Reading a nanobody's grip on a DOMON-like domain, one swap at a time

The surface this binder covers is a mixed one. Two neighboring glycines leave a stretch with almost no side chains, acidic residues sit around it, an arginine reaches up from a helix to one side, and loops on the other side bring in more acids and a proline. It belongs to a DOMON-like domain-containing protein from Erythrobacteraceae, and the binder is a nanobody, a single antibody domain of 114 residues. Everything said here about structure and binding was calculated; nothing was measured at the bench.

Target sequence: MRELVLHPDSPSGPASGIAAFIRPTEEGVKVSFAIRGNLAQIVVPHEQAPERADDLWRTTCCEVFWQEEGAPNYTEFNLSPSSRWAAYAFTDYRAGREDIAVRGIEITTEAEGDVLRLEAQIEAELHFPAQVGMSVVVEREGGEMQYWALAFPDGEPDFHSAECRALGLAGRL
Starting binder sequence: DVQLQESGGGLVQAGGSLRLSCAASGSIFSFNTVGWWRQAPGKEREFVARIDWRGTIKLADSVKGRFTISIDSAENTLALQMNRLKPEDTAVYYCFAGSKLSYWGQGTQVTVSS

Predicted starting complex, target first:
């Protein structure tokens, strides 16, 4: 389990801490994000029918970036509390974006006390060894946005930066 | 760099109306959210109204039915129409625009006399 860092230009709330976890599974990966803070001020998208959607990052959303070691290409998964999701491949930094096929993405979101927990099973073709980024956008009531990741490059928040992919996974198990 | 400039503040008697405007240096539609906040002396800044990227409007409970938020696309401005003003509405009103970063105007004073 890894503690995410808040981007230095983001506001200090409503989330006060985020922990992320990833584990390889037989069919892909399981991920978990625990968002601690003032949940009443966090915009949490309502549950909807599970399906692919774009622009999920415009509100509270969890993200996973996957880059096979030695490759210029990478995959982005967006995971919404609404159960909507996206999966994109990029041929290089922010270039050549395409929707990719997945066998399935299942998302559950639960609140308990001051913690909002999103869990997802991502069933997709993922290759090892890999460098992985885990990040979260948190929208505050009124429109302020927090950006959380394993690490950040200098400058504005940029989850596509390889500097954010700070978690190495050597193999499935 | 985004610049936001409020106008339309002033002194008004209770029950009166004011219209605030906020001019943005870039397209107002490029933001995820635009809105208004206010801060009374000795209090924390509080949410008033916003429009998000889908055009969905939210108002604070304390102003529902009295305030209206809108965008003038031709003038590239955000407006706040404030009706049936109360002394409790006295505050500095700030224009807000948010995307990856949050941008705030300098504020405009609204004073409601009883």
């Amino acid at each position: 389990m890894r503690e995410l860092v808040l981007h230095p230009d983001s506001p200090s709330g409503p989330a006060s801490g985020i922990a992320a976890f990833i584990r390889p599974t037989e069919e892909g990966v399981k991920v978990s994000f625990a968002i601690r803070g003032n949940l009443a001020q966090i915009v949490v998208p309502h549950e909807q029918a599970p399906e692919r959607a774009d622009d999920l990052w415009r509100t509270t959303c969890c993200e996973v970036f996957w880059q096979e070691e030695g490759a210029p290409n990478y995959t982005e998964f967006n995971l919404s509390p609404s159960s909507r999701w996206a999966a994109y491949a990029f041929t290089d930094y922010r270039a050549g974006r395409e929707d990719i096929a997945v066998r399935g993405i299942e998302i559950t979101t639960e609140a308990e006390g001051d913690v909002l927990r999103l869990e997802a099973q991502i069933e997709a073709e993922l290759h090892f060894p890999a460098q992985v980024g885990m990040s979260v956008v948190v929208e505050r009531e009124g429109g302020e946005m927090q950006y959380w990741a394993l690490a950040f490059p200098d400058g504005e928040p940029d989850f596509h930066s390889a500097e954010c992919r700070a978690l190495g996974l050597a193999g499935r198990l | 760099d985004v610049q936001l400039q409020e106008s339309g503040g002033g002194l008004v008697q209770a029950g009166g109306s004011l219209r605030l405007s906020c001019a943005a240096s870039g397209s107002i539609f490029s933001f995820n959210t635009v809105g208004w906040w206010r801060q009374a002396p000795g209090k924390e800044r509080e949410f008033v109204a916003r429009i998000d990227w889908r055009g969905t409007i939210k108002l604070a409970d304390s102003v529902k039915g009295r305030f209206t938020i809108s965008i003038d696309s031709a003038e590239n401005t955000l407006a706040l129409q404030m009706n049936r003003l109360k002394p409790e509405d006295t505050a500095v009103y700030y224009c807000f625009a948010g995307s990856k970063l949050s941008y705030w105007g300098q504020g405009t004073q609204v004073t409601v006399s009883s």

Numbering simply counts along each chain, so it will not match the usual antibody schemes. In the starting model, the binder's CDR1 placed N32 on the target's R58, with hydrogen bonds to both its backbone and its side chain, and T33 against the target's G143. From CDR2, R50 lay on G142, W53 on D55 and R58, and K58 formed a salt bridge with E141. From CDR3, F96 covered G143 and E144, K100 bonded to the backbone of P157, and L101 sat between D9 and E156. Framework residues W37, F47 and W104 filled in around G142 and E144. That was the first baseline, and each step below was compared with the best design at that point.

1. The first step was F96H + S99A, both in CDR3. In the baseline, F96 packed against the target's G143 and E144, while S99 only grazed M145 and Y147. The binding of the F96H + S99A variant was predicted to be far weaker than the baseline's, so the start was kept. The model found no placement it could trust, so the new contacts can't be read. Histidine is more polar than phenylalanine, which may have cost some packing, but the two swaps were not separated.

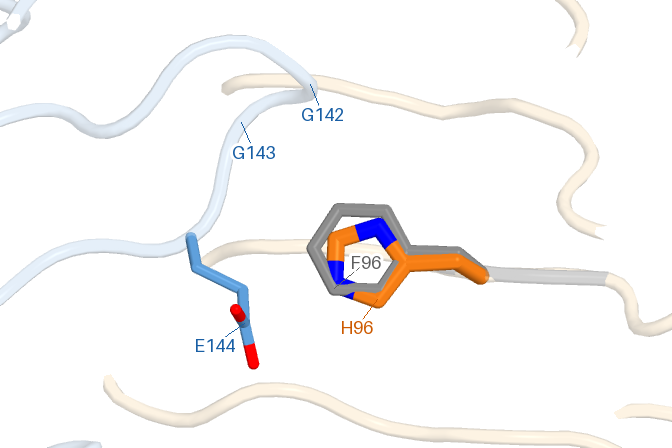
Close-up of F96H laid onto the earlier design's pose, with the old side chain in gray, the new one in orange, and the target's G142, G143 and E144 in blue. In every panel, a dashed line is a polar contact in that particular model; a bond that most other predictions lack is treated as absent in the text.

2. The next step was F96M + S99N, at the same two positions and from the same baseline. Again the old phenylalanine lay over G143 and E144, and the old serine had only slight contact with M145 and Y147. After F96M + S99N, the binder was expected to show a large loss in affinity relative to the baseline, which stayed as it was. No reliable pose came out. Methionine is itself hydrophobic, so polarity at 96 doesn't account for this one, and the result remains unexplained.

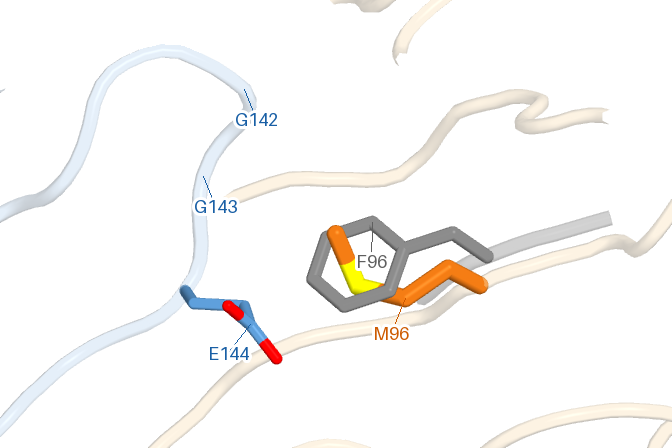
Close-up of F96M, with the target's G142, G143 and E144.

3. Step three was a single swap, S102D, near the end of CDR3. The old serine made only marginal contact with the target's E144. S102D was predicted to make binding much weaker, and the baseline didn't change. The variant had no dependable pose, but since this swap stood alone, the loss belongs to it. The likely reason is charge: aspartate would bring a negative group close to the target's glutamate.

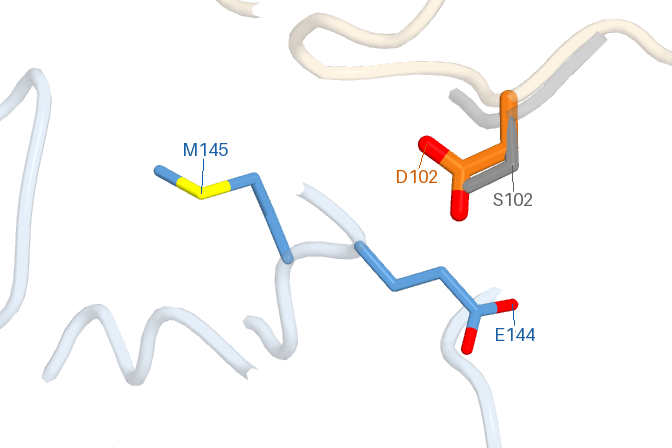
Close-up of S102D laid onto the earlier design's pose, with the target's E144 and M145.

4. Then came R50I + W53S, both in CDR2. R50 packed on the target's G142, and W53 spread over D55 and R58. The R50I + W53S variant was assessed next, and its binding was predicted to be far weaker than the baseline's, so the start was kept once more. Its pose was too uncertain to show what replaced the old contacts. Serine is far smaller than tryptophan, so lost coverage of D55 and R58 is a reasonable suspicion, though this pair can't prove it.

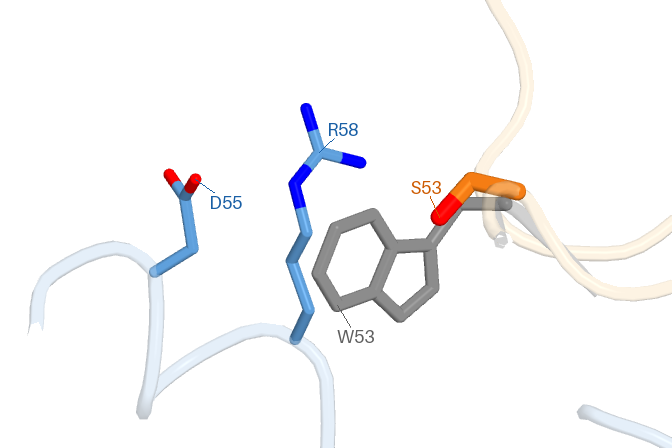
Close-up of W53S laid onto the earlier design's pose, with the target's D55 and R58.

5. Step five was N32W + S99Y, one swap in CDR1 and one in CDR3. N32 held the target's R58 with hydrogen bonds to its backbone and its side chain; S99 sat at the fringe, near M145 and Y147. After N32W + S99Y, the binder was expected to lose a great deal of affinity relative to the baseline, which held. The model could not place the variant with confidence. Trading a small amide for a large aromatic ring probably gave up the hydrogen bonds to R58, but tyrosine at 99 may have shared in the damage.

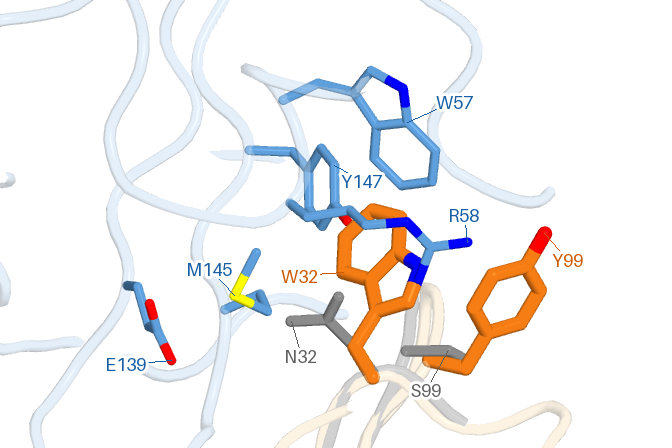
Close-up of N32W and S99Y laid onto the earlier design's pose, with the target's W57, R58, E139, M145 and Y147.

6. The next step was K58N + F96E. K58, in CDR2, made a salt bridge with the target's E141, and F96 packed on G143 and E144. K58N + F96E was predicted to make binding much weaker, so the start remained the baseline. There was no trustworthy pose to inspect. Charge is the likely theme: one swap removed a positive group from beside an acid, and the other put a negative group near E144. How the loss divided between them is unknown.

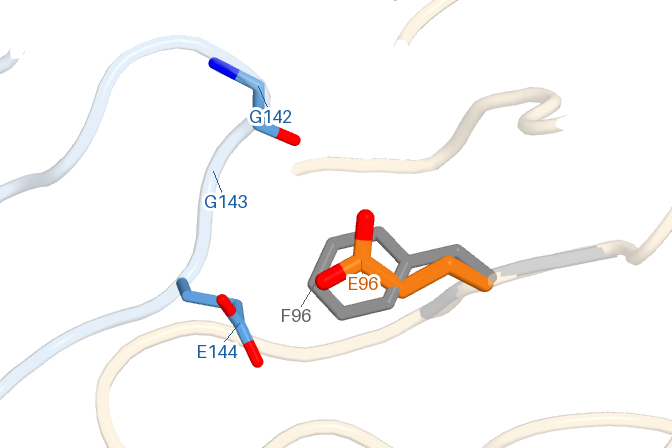
Close-up of F96E laid onto the earlier design's pose, with the target's G142, G143 and E144.

7. Step seven was F29D + R50I. F29, in CDR1, had no lasting contact with the target, and R50 packed on G142. The binding of the F29D + R50I variant was predicted to be far stronger than the baseline's, and it became the new baseline. D29 still had no lasting contact, and I50 still packed on G142. Elsewhere, the side chain of the binder's W37 gained a hydrogen bond to the backbone of G142. A hydrophobic side chain may suit that bare glycine better than a charged one, but these contacts hardly explain so large a gain, and the credit can't be divided. R50I had also been part of step four, which casts more suspicion on W53S there.

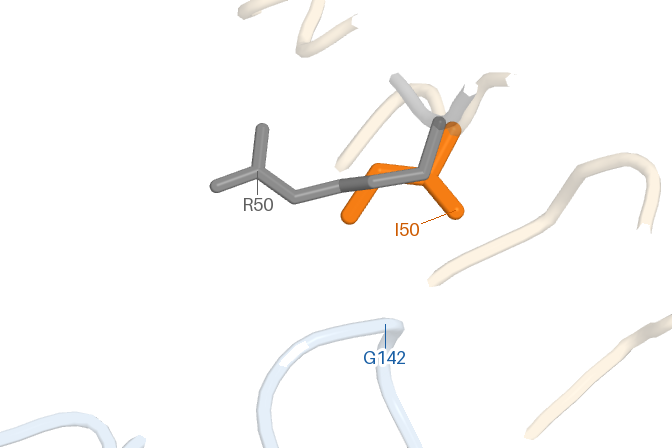
Close-up of R50I, with the target's G142.

8. From this new baseline came S99F + K100G, side by side in CDR3. The backbone of S99 now hydrogen-bonded to the target's Y147. K100 packed on Y147 and P157 and bonded to the backbone of P157, despite sitting near R94, which has the same charge. After S99F + K100G, the binder was expected to show a large loss in affinity relative to the baseline, which was retained. F99 moved onto W57 and the bond to Y147 was gone; G100 just brushed Y147. Glycine has no side chain with which to hold P157, a probable part of the loss.

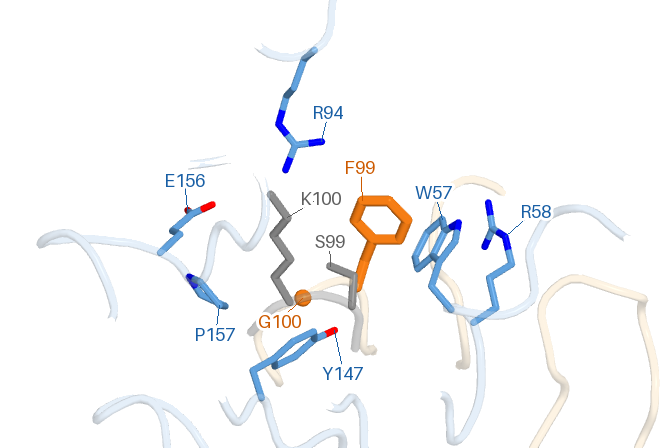
Close-up of S99F and K100G, with the target's W57, R58, R94, Y147, E156 and P157.

9. Step nine was F96P + L101D. F96 still covered G143 and E144, and L101 packed on the target's D9 and E156. F96P + L101D was predicted to make binding much weaker, and the step-seven design stayed the baseline. The pose was not reliable enough to give new contacts. Aspartate at 101 would put an acid beside two acids, so repulsion is a fair inference, with proline's share unknown.

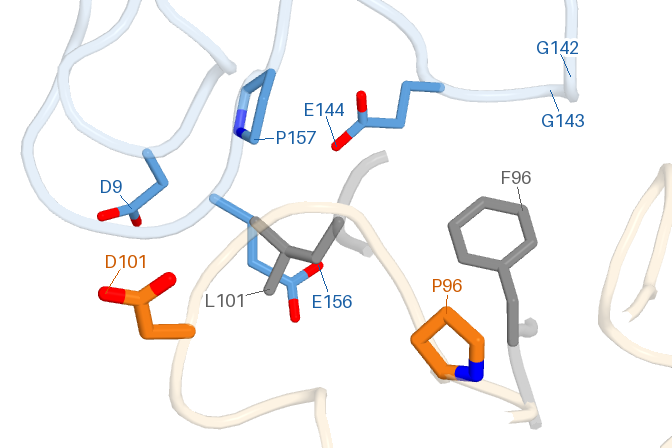
Close-up of F96P and L101D laid onto the earlier design's pose, with the target's D9, G142, G143, E144, E156 and P157.

10. Next was S99I + K100L. The old contacts were those of step eight: the backbone of S99 on Y147, and K100 on Y147 and P157. The S99I + K100L variant was then assessed, and its binding was predicted to be far weaker than the baseline's, which carried on. Here the pose was readable. I99 kept its backbone bond to Y147, and L100 packed on Y147 and P157 and added a backbone bond to Y147. The binder's L101 moved off D9 and onto P157. What went missing was the lysine's bond to the backbone of P157, which leucine's nonpolar side chain can't make; that is a likely reason.

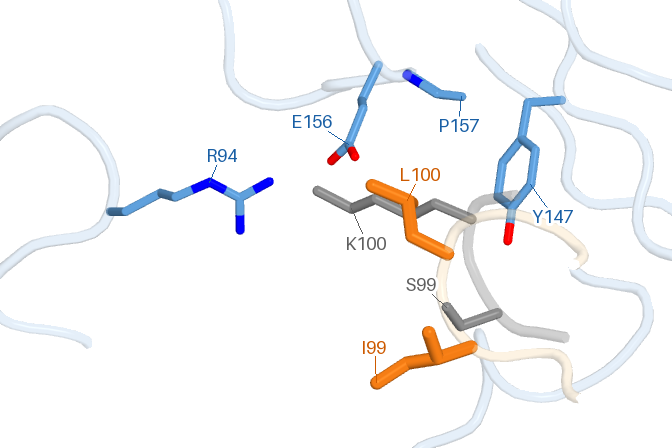
Close-up of S99I and K100L, with the target's R94, Y147, E156 and P157.

11. Step eleven was a lone swap, G98S, in CDR3. G98 had no lasting contact with the target. After G98S, the binder was expected to show a clear gain in affinity over the baseline, and it took over that role. The new serine's side chain hydrogen-bonded to the backbone of the target's G143. Glycine has no side chain to offer such a bond, so this contact is the natural explanation, and the gain belongs to this swap alone.

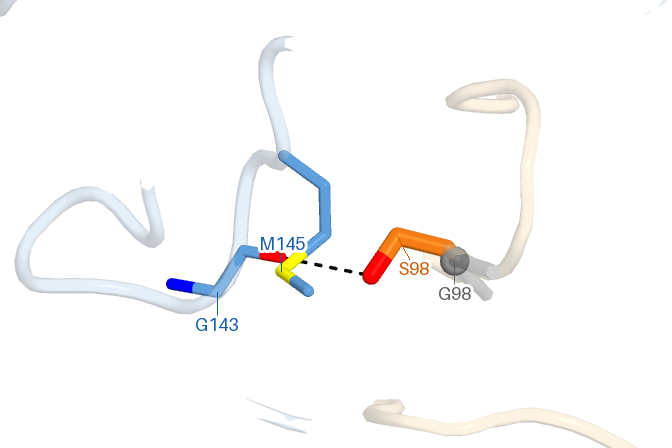
Close-up of G98S, with the target's G143 and M145.

12. Then came F96T + K100W. F96 packed on G143 and E144; K100 packed on P157 and bonded to its backbone. F96T + K100W was predicted to make binding much weaker, so the G98S design remained the baseline. T96 lost lasting contact with the target. W100 spread over D9, Y147, E156 and P157 and gained a hydrogen bond to E156, but the bonds from W37 to G142 and from the S99 backbone to Y147 disappeared, as did L101's packing on E156. Threonine is smaller than phenylalanine, which may be why contact at 96 failed; the tryptophan's part is not separable.

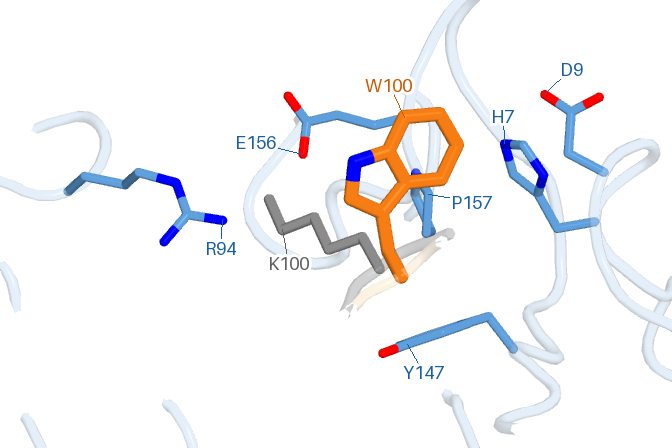
Close-up of K100W, with the target's H7, D9, R94, Y147, E156 and P157.

13. Step thirteen was T33N + K58R. T33 packed on the target's G143, and K58 held its salt bridge with E141. The binding of the T33N + K58R variant was predicted to be stronger than the baseline's, by a clear margin, and it was carried forward. N33 kept its packing and added a side-chain hydrogen bond to the backbone of G143. R58 kept the positive charge but paired with E139 instead of E141. The added hydrogen bond probably helped, though the pair shares the credit.

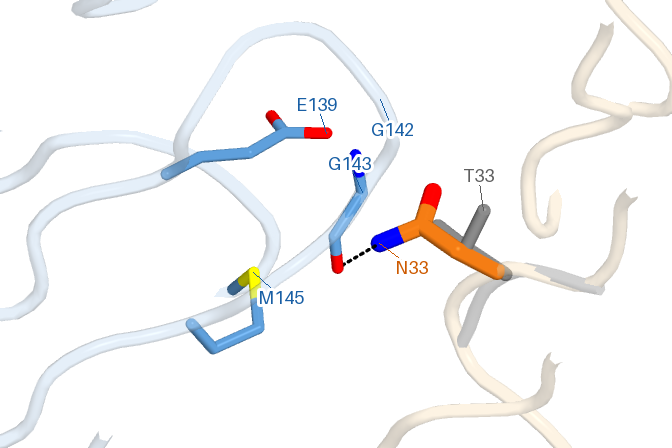
Close-up of T33N, with the target's E139, G142, G143 and M145.

14. The next step was N32W, this time on its own. N32 still held R58 through its backbone and side chain. After N32W, the binder was expected to show a large loss in affinity relative to the baseline, which was kept. W32 packed on the target's W57 instead, K100 gained packing on Y147, and the S99 backbone lost its bond to Y147. The new ring-on-ring contact apparently did not make up for the lost hydrogen bonds to R58.

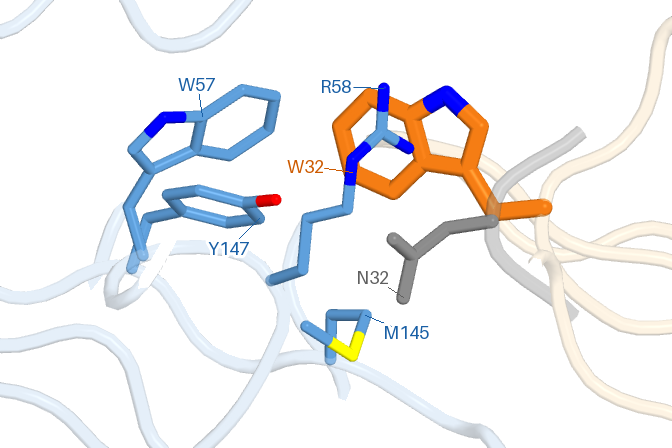
Close-up of N32W, with the target's W57, R58, M145 and Y147.

15. Step fifteen was R58N + S102L. R58 made the salt bridge with E139, and S102 sat at the edge of E144. R58N + S102L was predicted to make binding much weaker, and the step-thirteen design stayed the baseline. N58 had no lasting contact, while L102 packed on P11 and E144. Framework packing also slipped: W37 came off R140, F47 off E141, and W104 off E144. Neutral asparagine can't replace a salt bridge, a likely part of the loss, but leucine at 102 was not tested apart from it.

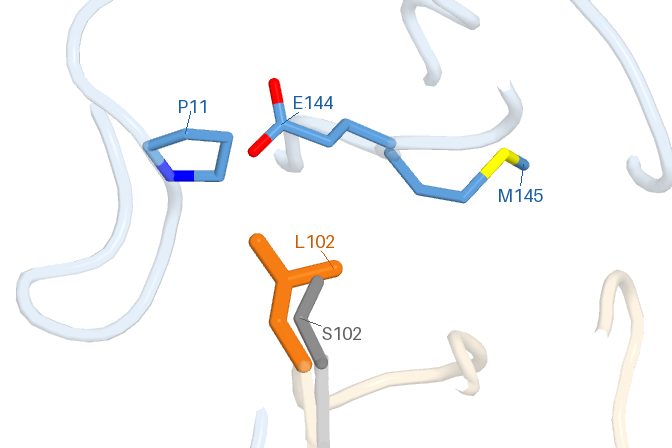
Close-up of S102L, with the target's P11, E144 and M145.

16. Then came I50V + F96L. I50 packed on G142 and G143, and F96 on G143 and E144. The I50V + F96L variant was assessed, and its binding was predicted to be stronger than the baseline's, again by a clear margin, so it became the baseline. V50 kept to G142 alone, and L96 packed on the same two residues as the phenylalanine had. Both positions stayed hydrophobic with smaller side chains, but the contacts don't show why that should be an improvement, or which swap mattered.

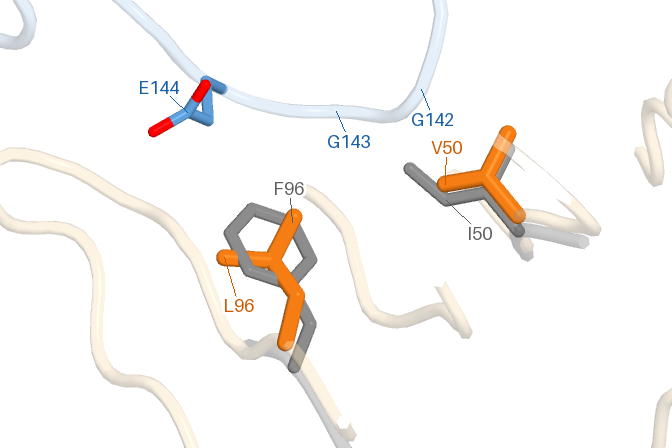
Close-up of I50V and F96L, with the target's G142, G143 and E144.

17. Step seventeen was L96V + K100H. L96 packed on G143 and E144, and K100 packed on P157 and bonded to its backbone. After L96V + K100H, the binder was expected to show a large loss in affinity relative to the baseline, which stood. V96 had no lasting contact. H100 packed on Y147, E156 and P157 and hydrogen-bonded to E156, but the bonds from S98 to G143 and from the S99 backbone to Y147 were lost, along with L101's packing on E156. As with tryptophan at 100, a bond to E156 seems a poor substitute for the one to P157's backbone, though valine may also have hurt.

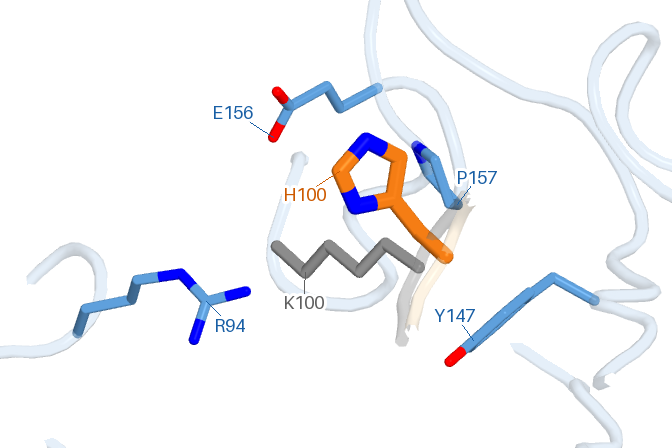
Close-up of K100H, with the target's R94, Y147, E156 and P157.

The best design overall was therefore the one from step sixteen. It carries F29D, T33N, R50V, K58R, F96L and G98S relative to the start, and its predicted binding is far stronger than the start's.

Final binder sequence: DVQLQESGGGLVQAGGSLRLSCAASGSIDSFNNVGWWRQAPGKEREFVAVIDWRGTIRLADSVKGRFTISIDSAENTLALQMNRLKPEDTAVYYCLASSKLSYWGQGTQVTVSS

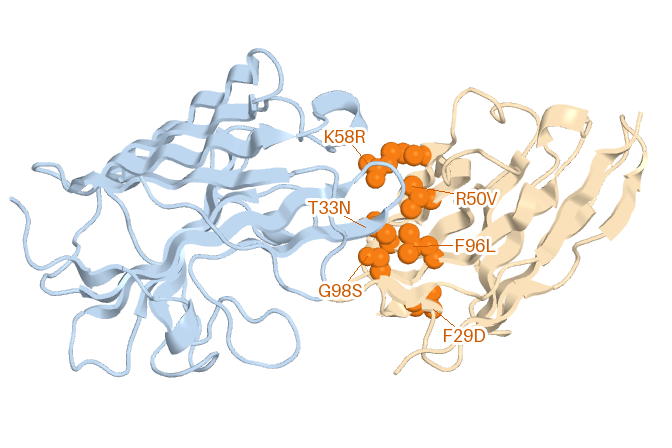
The whole final complex, with the target in pale blue, the binder in pale orange, and the side chains that differ from the start as orange spheres.

What does this target want from a binder? On the helix side, the predictions favor a small amide at 32 to hold R58; tryptophan there failed even alone. They also favor keeping W53 over D55 and R58, though its only replacement was tested as part of a pair.

Over the glycines, the predictions favor short polar side chains that can reach the backbone of G143. Serine at 98 earned that on its own, while asparagine at 33 came with K58R. Position 50 did well with isoleucine and then valine, always in company. Position 96 worked with phenylalanine or leucine; histidine, methionine, glutamate, proline, threonine and valine all sat in losing pairs.

Around the acids, charge is the guide. Position 58 wants a positive side chain, since asparagine lost both times, each time with a partner. Acid is best avoided at 102, where aspartate failed alone, and probably at 101, where leucine served well.

At the far end, lysine at 100 looks worth keeping for its bond to P157's backbone, even with R94 close by: glycine, leucine, tryptophan and histidine all lost, though never alone. Serine at 99 is the cautious choice too, because every pair that replaced it did worse, even the one that kept the backbone bond to Y147.